# A nanobody interface on a Methylicorpusculum peptidoglycan-binding domain-containing protein

Target, a peptidoglycan-binding domain-containing protein from Methylicorpusculum sp. (possibly a single domain of it): MKISMQFTATLTMTYVCLSASVNAADEQGRFMVKGGGRIGCEHYLTALETKGAEFISLAGWIEGFITYANQQEQDTFDLVPWQSTELLMSAVANHCRQNPEKSFHQSAYHVLQGVKTGRLKSKSEPVSATVADQSVVLYADIVRRLQQKLKLRGLLTGDPTGIYDKETIDAVLEFQRVKKLPETGLPDQMTLAHLF

Starting binder, a 120-residue nanobody (VHH): QVQLVETGGGLVQAGGSLRLSCAASGNISSFVMMGWFRQAPGKQRELVAAIYAGFGDVYADSVKGRFTISRDNTKGSVYLQMNSLKPEDTAVYYCAALEPLRGNIAKAYWGRGTQVTVSS

Modelled complex:
Amino acid sequence: MKISMQFTATLTMTYVCLSASVNAADEQGRFMVKGGGRIGCEHYLTALETKGAEFISLAGWIEGFITYANQQEQDTFDLVPWQSTELLMSAVANHCRQNPEKSFHQSAYHVLQGVKTGRLKSKSEPVSATVADQSVVLYADIVRRLQQKLKLRGLLTGDPTGIYDKETIDAVLEFQRVKKLPETGLPDQMTLAHLF
Amino acid sequence: QVQLVETGGGLVQAGGSLRLSCAASGNISSFVMMGWFRQAPGKQRELVAAIYAGFGDVYADSVKGRFTISRDNTKGSVYLQMNSLKPEDTAVYYCAALEPLRGNIAKAYWGRGTQVTVSS
């Protein structure tokens, strides 16, 4: 066999096989976007300012979109395991400001693609991170991820346990102090956004 | 201020059932979590069952299949149906709730607890 040489043909076949695995939309790649997903970015930005009934409707729309995306994405339990809906809607607003010609759906899709690498791949149980009378609920695996990040920064010496213990609280307080964030000791949205 | 009041505790023989109720003295319009924790003598407080609004219902492994948590959204009350009770279920049972405060931070409320004693 002279042979050698089939690897060029193999690369070509790989390209064709990728196109054959598409399972979305109609044969021309078209699909309908429902409800609030159809509004333009400028309309979305206005709706965000009022925080009224339309804002609540758009929050429900993005939550439904994420739920279906979680169902469809391989090796995924939660695409947005620590991000609140409000934080995600702010991220969509930022994308809308840079892309005023796009729709809410297009900007939400972009944001979901950008957070995909930080997804939770497997089910994890929730834990309550409590300081005084305030709490943040996180997956135990996200607490472990937080502890690992704090350990890499030299702020935590123990192994990541997924338990939001005293040592973890003290490490978060120091991180918040260094980053000039409110010193709550809690893994609030801004703390998580700066740490991850 | 919201106060949580537990009722339904008491003494019961092994294999029996109890239903715990938790009523809020104020009006909790939404919650991150409502649920039940317990503390046996000499042990740390542990989760029994909870409804996490963004995560679903959670049960401790030791109570799965025997206990059922439920909520009456119109009253804001949470209930724990405890079936097939065992002596090791003996503890003080506390109701807890997390009410949204800002961002992902919630305010925690705890009840005073109700004693559950499961004999022989």
């Amino acid at each position: 066999m002279k042979i050698s040489m089939q690897f060029t043909a193999t690369l070509t076949m790989t390209y064709v096989c990728l196109s054959a695995s598409v399972n979305a939309a109609d044969e021309q790649g078209r699909f309908m976007v429902k409800g609030g997903g159809r509004i333009g970015c400028e309309h979305y930005l206005t709706a965000l300012e009022t925080k009224g009934a339309e804002f609540i409707s758009l929050a429900g729309w993005i939550e439904g979109f994420i739920t279906y995306a979680n169902q469809q994405e391989q090796d995924t339990f939660d695409l947005v395991p620590w991000q609140s809906t409000e934080l995600l809607m702010s991220a969509v607003a930022n994308h809308c400001r840079q892309n005023p010609e796009k729709s809410f759906h297009q900007s939400a899709y972009h944001v979901l693609q950008g957070v995909k690498t930080g997804r939770l791949k497997s089910k994890s149980e929730p834990v309550s991170a409590t300081v005084a009378d305030q709490s943040v609920v996180l997956y135990a695996d996200i607490v472990r991820r937080l502890q690992q990040k704090l350990k890499l920064r030299g702020l935590l010496t123990g192994d990541p346990t997924g338990i939001y213990d005293k040592e973890t609280i003290d490490a978060v307080l120091e991180f918040q102090r260094v980053k000039k964030l409110p010193e709550t000791g809690l893994p609030d949205q801004m703390t998580l956004a700066h740490l991850f | 201020q919201v106060q949580l009041v537990e009722t339904g505790g008491g003494l019961v023989q092994a294999g029996g059932s109890l239903r715990l109720s938790c009523a809020a003295s104020g009006n909790i319009s939404s919650f991150v979590m409502m649920g039940w924790f317990r503390q046996a003598p000499g042990k740390q407080r542990e989760l029994v069952a909870a409804i996490y609004a963004g995560f679903g219902d959670v049960y401790a492994d030791s109570v799965k299949g025997r206990f059922t948590i439920s909520r009456d959204n119109t009253k804001g009350s949470v209930y724990l149906q405890m079936n097939s009770l065992k002596p090791e279920d003996t503890a003080v049972y506390y109701c807890a709730a997390l009410e949204p405060l800002r961002g992902n931070i919630a305010k925690a409320y705890w009840g005073r607890g109700t004693q559950v004693t499961v004999s022989s």

## The site

Residues were numbered sequentially along each chain, not by an antibody scheme. The target site comprised strand segments from Pro126 to Tyr139, the turn containing Asp133, and a loop and helix from Leu186 to Leu192. The binder's CDR1 and CDR2 covered a hydrophobic patch formed by target Pro126, Val137 and Tyr139. Its CDR3 made backbone hydrogen bonds with target Asp133 and Ser135 and reached across to Gln189.

All structures and effects on binding came from computation, not experiment. Each step mutated the incumbent, meaning the best binder so far, and was compared with it.

## CDR2 and CDR3 contacts

Step 1 combined p.Val58Tyr and p.Asn104Phe. Binder Val58 had rested on target Pro126, while Asn104 had touched target Val136, Asp188 and Gln189 and hydrogen-bonded to the backbone of Pro187 and Gln189. The pair was predicted to underperform the incumbent by a wide margin. No reliable binding mode emerged. Phenylalanine cannot reproduce an amide's hydrogen bonds, a plausible cost, but the two mutations were not separated.

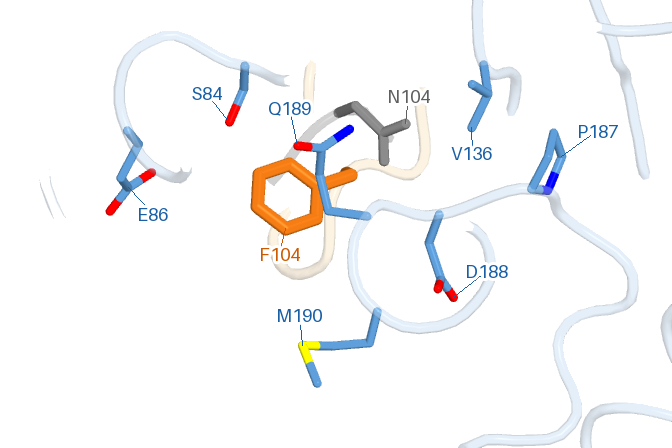
Binder p.Asn104Phe overlaid on the earlier pose near target Val136 and Pro187 to Gln189, with the old side chain gray, the new one orange and target residues blue. Here and below, any dashes link polar atoms that lie close in one sampled model; some don't hold up in repeat predictions, and the text doesn't count them.

Step 2 introduced p.Tyr52Lys and p.Leu98Asn. Tyr52 had lain against target Pro126 and Val137, and Leu98 against target Ser135. The change severely hurt predicted binding, and the complex could not be modelled with confidence. Both mutations put strongly polar groups where a ring or hydrocarbon had covered the target, so either might have been responsible.

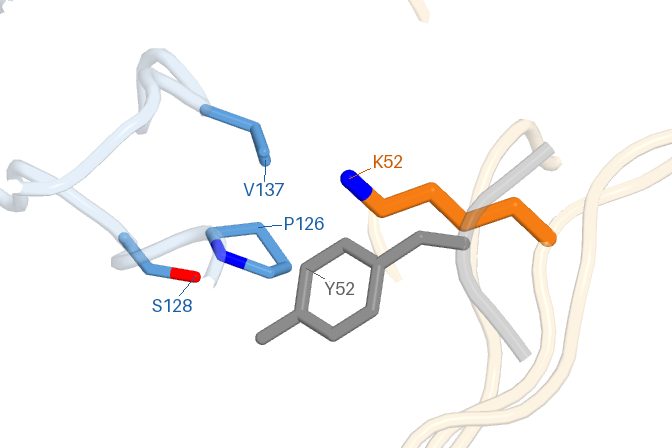
Binder p.Tyr52Lys overlaid on the earlier pose beside target Pro126, Ser128 and Val137.

Step 3 paired p.Tyr52Phe, at the same hydrophobic patch, with p.Lys107Arg, where lysine had formed a salt bridge with target Asp133. With these swapped in, the binder was expected to bind much like the incumbent, which was retained. Phe52 kept the contacts with Pro126 and Val137, whereas Arg107 only grazed Asp133. The ring at position 52 therefore seemed sufficient without its hydroxyl, and the salt bridge appeared dispensable in this combination.

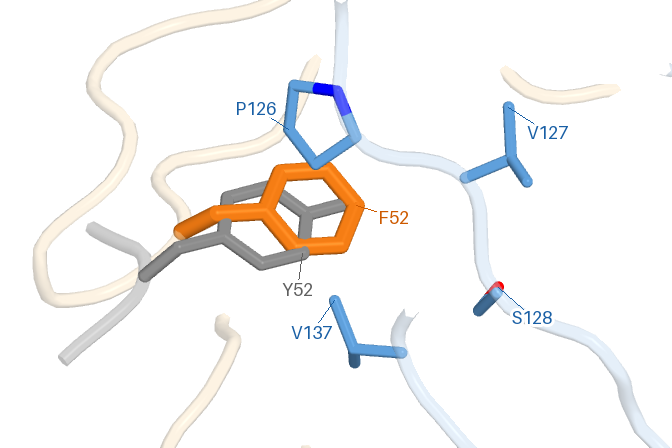
Binder p.Tyr52Phe beside target Pro126, Ser128 and Val137.

## The CDR3 strand pairing

Step 4 tested p.Ala108Asn alone. Ala108 had touched target Asp133 and shared a backbone hydrogen bond with it. The variant outperformed the incumbent in predicted binding and replaced it. Asn108 preserved both interactions and added a hydrogen bond to target Ser135. The gain probably arose because a short amide could reach a polar partner that alanine's methyl group could not use, without disturbing the backbone pairing.

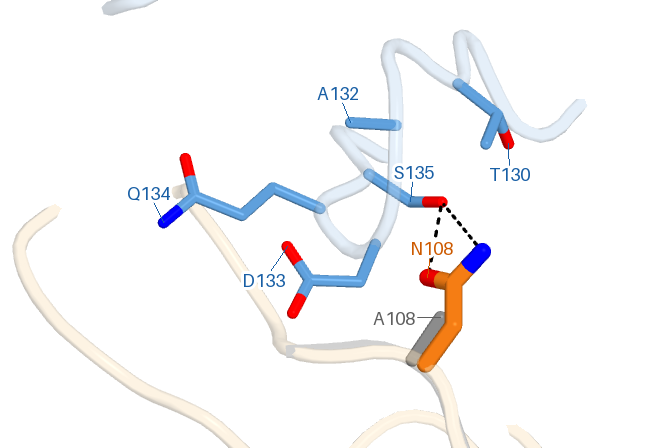
Binder p.Ala108Asn beside target Asp133, Gln134 and Ser135.

Step 5 applied p.Leu98Lys to the leucine lying against target Ser135. This change was computed to hurt binding badly and left no dependable docked structure. Although serine is polar, the binder position opposite it apparently needed a nonpolar side chain. Enclosing a charge between the two proteins would cost hydration with no obvious compensating partner.

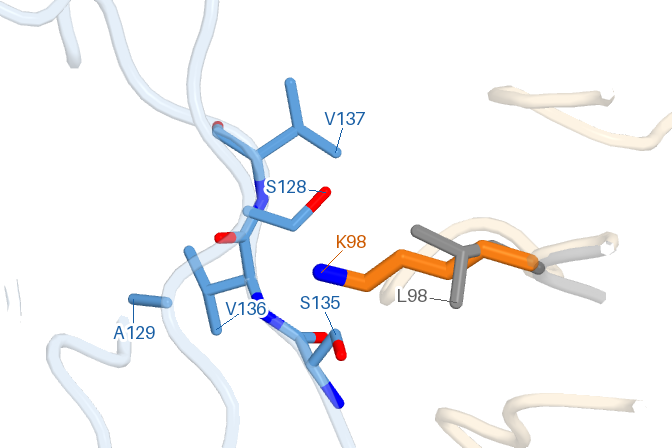
Binder p.Leu98Lys overlaid on the earlier pose near target Ser128, Ser135 and Val137.

## CDR2 and the base of CDR3

Step 6 combined p.Ala53Ser and p.Phe55Tyr. Ala53 had made no consistent target contact, while Phe55 had covered target Pro126, Val137 and Tyr139. The resulting binder was predicted to bind about as well as the incumbent and was not adopted. Ser53 remained out of contact and Tyr55 covered the same residues, so neither added hydroxyl appeared to find a partner on the target.

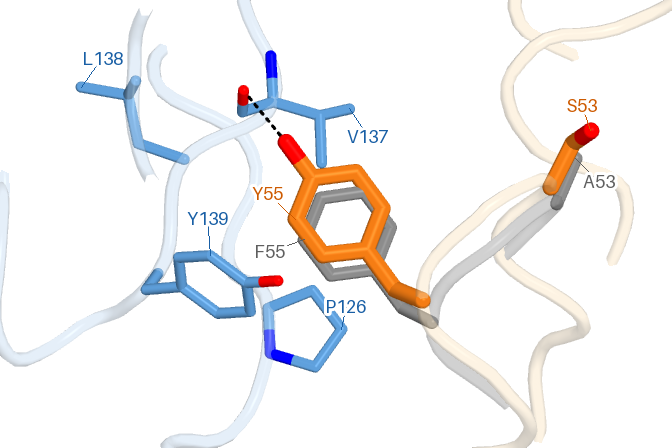
Binder p.Phe55Tyr and p.Ala53Ser, with target Pro126, Val137 and Tyr139.

Step 7 made p.Phe55Tyr alone, over the same target patch. The variant roughly matched the incumbent in predicted binding and was set aside. Its contacts were unchanged, suggesting that the aromatic ring common to both residues did the work.

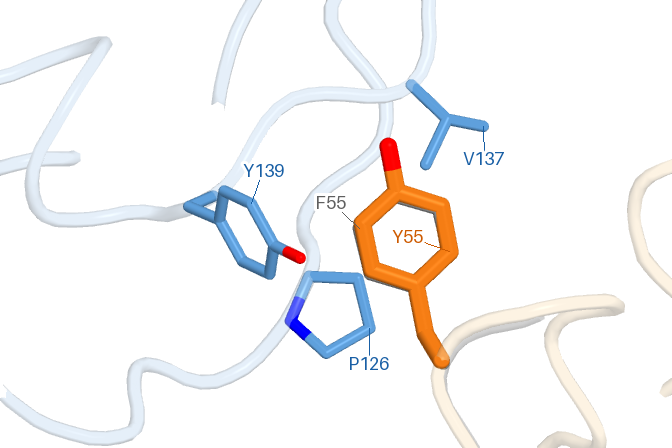
Binder p.Phe55Tyr against target Pro126, Val137 and Tyr139.

Step 8 joined p.Phe55Tyr, over target Pro126, Val137 and Tyr139, with p.Leu98Lys, opposite target Ser135. The change sharply reduced predicted binding, and the binder's placement became uncertain. Because Tyr55 alone had been neutral and Lys98 alone very damaging, the lysine was the likely cause.

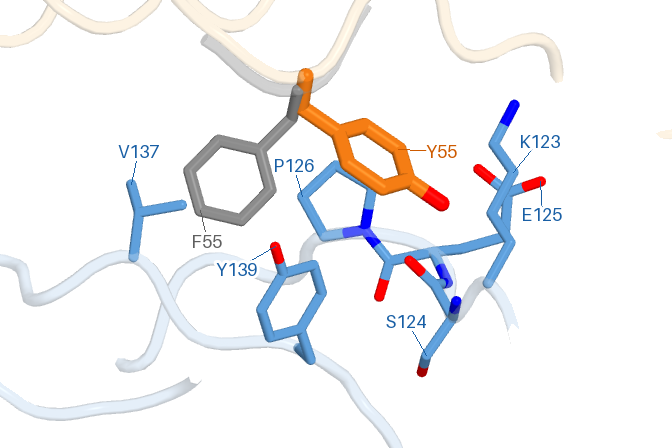
Binder p.Phe55Tyr overlaid on the earlier pose near target Glu125, Pro126, Val137 and Tyr139.

Step 9 introduced p.Leu98Asn and p.Asn108Gln. Leu98 had contacted target Ser135, and Asn108 had hydrogen-bonded to both Ser135 and the Asp133 backbone. These swaps gave a far weaker predicted binder with no trustworthy pose. The result fitted a need for a nonpolar residue at position 98, although the longer glutamine might also have overshot Ser135.

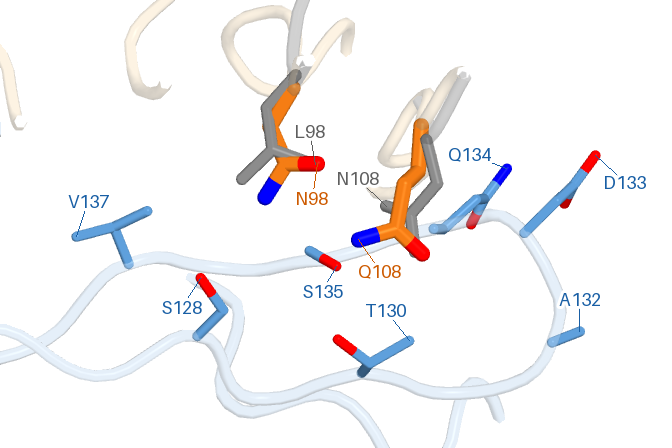
Binder p.Asn108Gln and p.Leu98Asn overlaid on the earlier pose near target Asp133, Ser135 and Val137.

## The CDR3 tip and the CDR2 periphery

Step 10 tested p.Asn104Trp, replacing the residue that sat by target Val136 and Asp188 and bonded to the Pro187 and Gln189 backbone. The variant was computed to fall far below the incumbent. Trp104 still touched Gln189 and gained a contact and hydrogen bond with target Ser84, but the backbone bonds disappeared, and binder Ile105 lost its contact with Asp188. The indole was probably too large for the niche, and its new interactions did not make up for those lost.

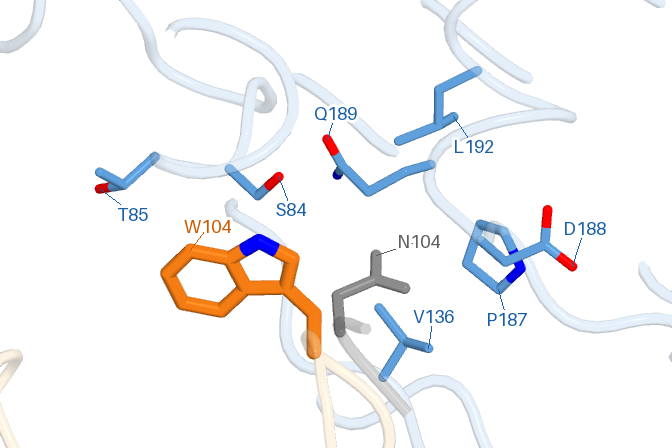
Binder p.Asn104Trp near target Ser84, Val136 and Pro187 to Gln189.

Step 11 examined p.Ala53Ser alone, at a position with no persistent target contact. The change was essentially neutral for predicted binding and was not kept. Serine also stayed clear of the target, which probably explained the indifference.

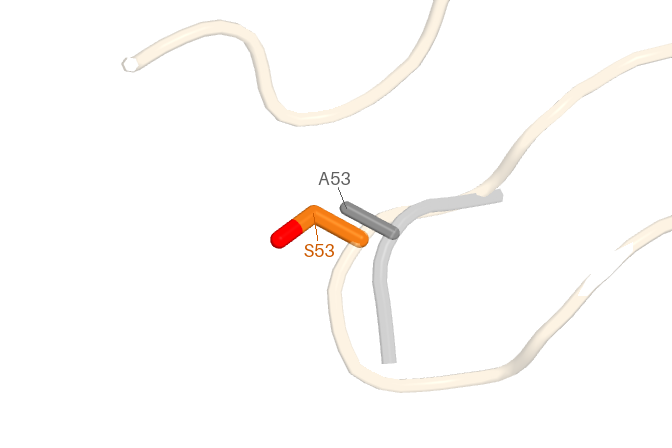
Binder p.Ala53Ser, with no target residue near enough to be drawn.

Step 12 combined p.Asn104Ile and p.Lys107His, replacing the amide bonded to target Pro187 and Gln189 and the lysine paired with target Asp133. The binder ended up much weaker in the prediction, and its docking was unresolved. Isoleucine is close to asparagine in size but has no side-chain hydrogen bonding, and histidine is mostly uncharged at neutral pH. Either loss could have contributed.

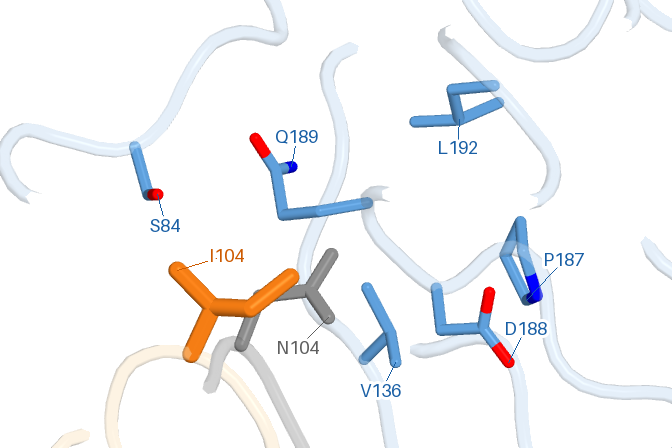
Binder p.Asn104Ile near target Val136 and Pro187 to Gln189.

Step 13 paired p.Leu101Ile with p.Arg102His. Leu101 had rested against target Gln134, which Arg102 had only brushed. The pair approximately matched the incumbent in predicted binding and was not carried forward. Ile101 made only marginal contact with Gln134 and His102 made no lasting contact, suggesting that close contact at this edge contributed little.

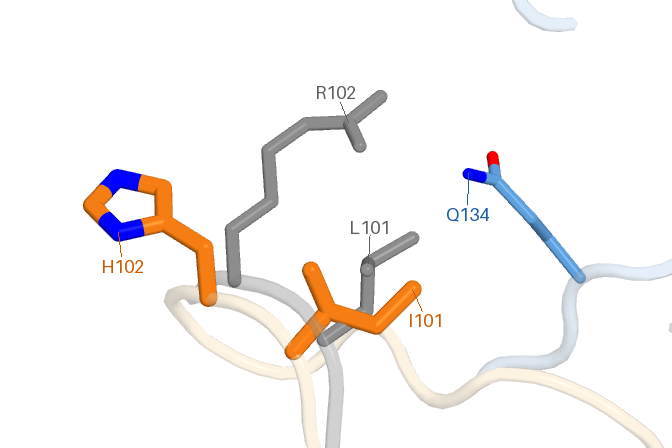
Binder p.Leu101Ile and p.Arg102His, with target Gln134.

## The hydrophobic patch and the CDR3 loop

Step 14 introduced p.Phe55Tyr and p.Glu99Val. Phe55 had covered target Pro126, Val137 and Tyr139, whereas Glu99 had no stable target contact. The change helped predicted binding, and this variant became the incumbent, carrying both mutations along with Asn108. Tyr55 kept the same partners and Val99 gained none, so the contacts did not explain the improvement. The only difference from the neutral variant of step 7 was Val99, which pointed to an indirect effect of that residue, perhaps on CDR3 shape or charge.

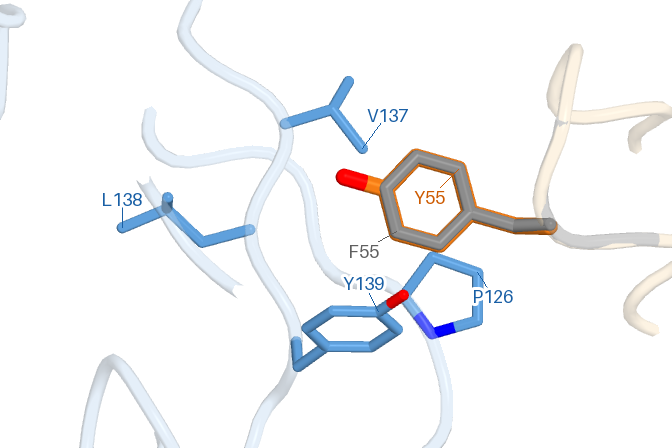
Binder p.Phe55Tyr beside target Pro126, Val137 and Tyr139.

Step 15 combined p.Leu101Asp and p.Ile105Tyr. Both original residues had touched target Gln134, and Ile105 had also contacted target Leu186 and Asp188. The swaps produced a much weaker predicted binder. Asp101 hydrogen-bonded to Gln134, while Tyr105 exchanged Gln134 for target Val136, kept its other contacts and hydrogen-bonded to Asp188. Extra hydrogen bonds thus did not ensure a gain. Dehydrating the aspartate or accommodating the ring may have cost more, but neither was tested alone.

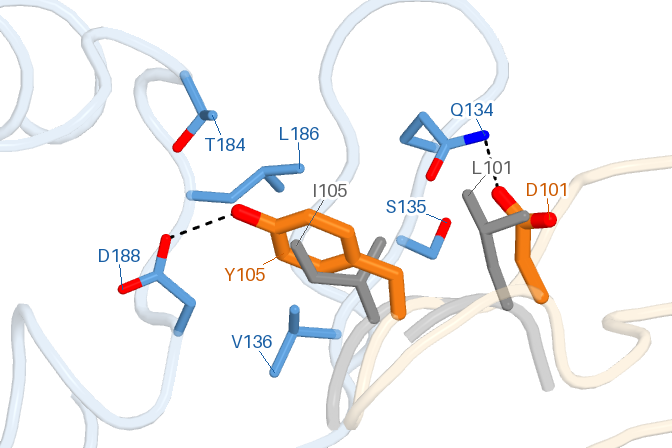
Binder p.Ile105Tyr and p.Leu101Asp near target Gln134, Val136, Leu186 and Asp188.

Step 16 made p.Tyr55Phe and p.Leu101His. Tyr55 had covered target Pro126, Val137 and Tyr139, and Leu101 had lain against target Gln134. The pair underperformed the incumbent in predicted binding, though less severely than step 15. Phe55 retained its contacts, His101 scarcely reached Gln134, and binder Lys107 lost its salt bridge with target Asp133. Since the two aromatics had been interchangeable earlier, a disturbance of CDR3 by histidine was plausible, though not isolated.

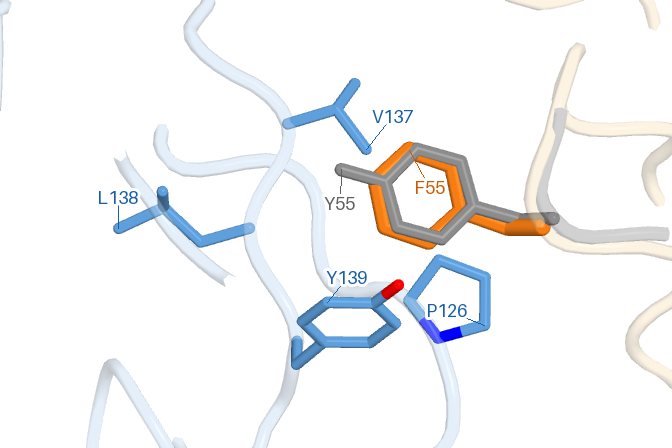
Binder p.Tyr55Phe beside target Pro126, Val137 and Tyr139.

Step 17 paired p.Tyr55Val, on the same patch, with p.Asn104Tyr, where asparagine had bonded to the backbone of target Pro187 and Gln189. The change greatly hurt predicted binding. Val55 reached only target Pro126, Tyr104 gave up the asparagine's contacts for target Ser84, and binder Ile105 no longer touched target Asp188. The shift resembled that seen with tryptophan, suggesting again that a large ring did not fit, while reduced coverage of the patch may have added to the loss.

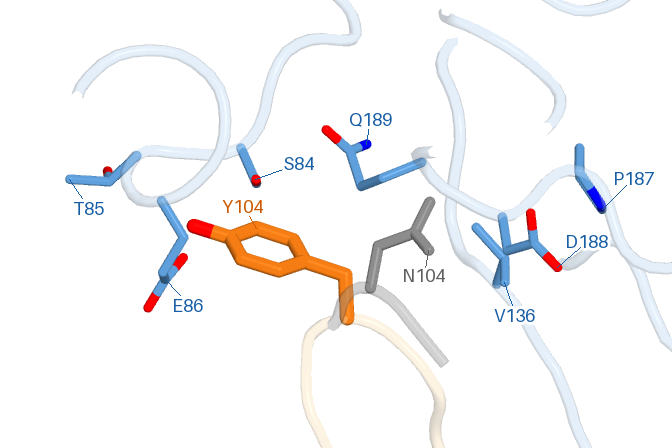
Binder p.Asn104Tyr near target Ser84, Val136 and Pro187 to Gln189.

## The resulting complex

The best design was that of step 14, carrying p.Phe55Tyr, p.Glu99Val and p.Ala108Asn.

Its sequence: QVQLVETGGGLVQAGGSLRLSCAASGNISSFVMMGWFRQAPGKQRELVAAIYAGYGDVYADSVKGRFTISRDNTKGSVYLQMNSLKPEDTAVYYCAALVPLRGNIAKNYWGRGTQVTVSS

It was predicted to bind far better than the starting nanobody, with a confidently modelled interface. The original contacts persisted, joined by hydrogen bonds from binder Asn108 to target Ser135 and from binder Tyr52 to target Ser128.

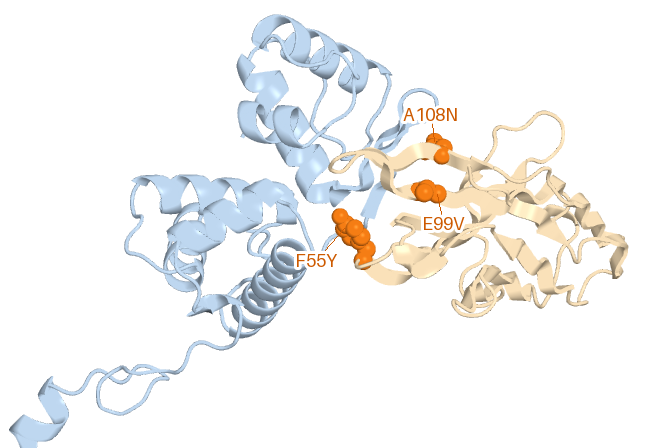
The whole complex, with the target pale blue, the binder pale orange and side chains that differed from the start as orange spheres.

## What the target wants from a binder

The predictions favored aromatic rings at binder positions 52 and 55 over the target's Pro126, Val137 and Tyr139 patch, with either phenylalanine or tyrosine serving. Binder Val32 and Val58 completed that surface. Along the target strand, they favored intact backbone pairing through binder positions 106 and 108, asparagine at 108 to reach target Ser135, and leucine at 98. Every variant with a polar or charged residue at 98 fared far worse.

At the target's Pro187 to Gln189 segment, the predictions favored the small amide of binder Asn104, with Ile105 beside it, although that isoleucine was never varied alone. They also preferred an aliphatic residue at binder position 101 and, apparently indirectly, valine over glutamate at 99. Conservative changes at binder positions 53, 102 and 107 were tolerated.

The changes to avoid, on these predictions, were charge or polarity at binder position 98 and aromatic or aliphatic replacements for Asn104. New hydrogen bonds accompanied a predicted gain only where the existing contacts were preserved.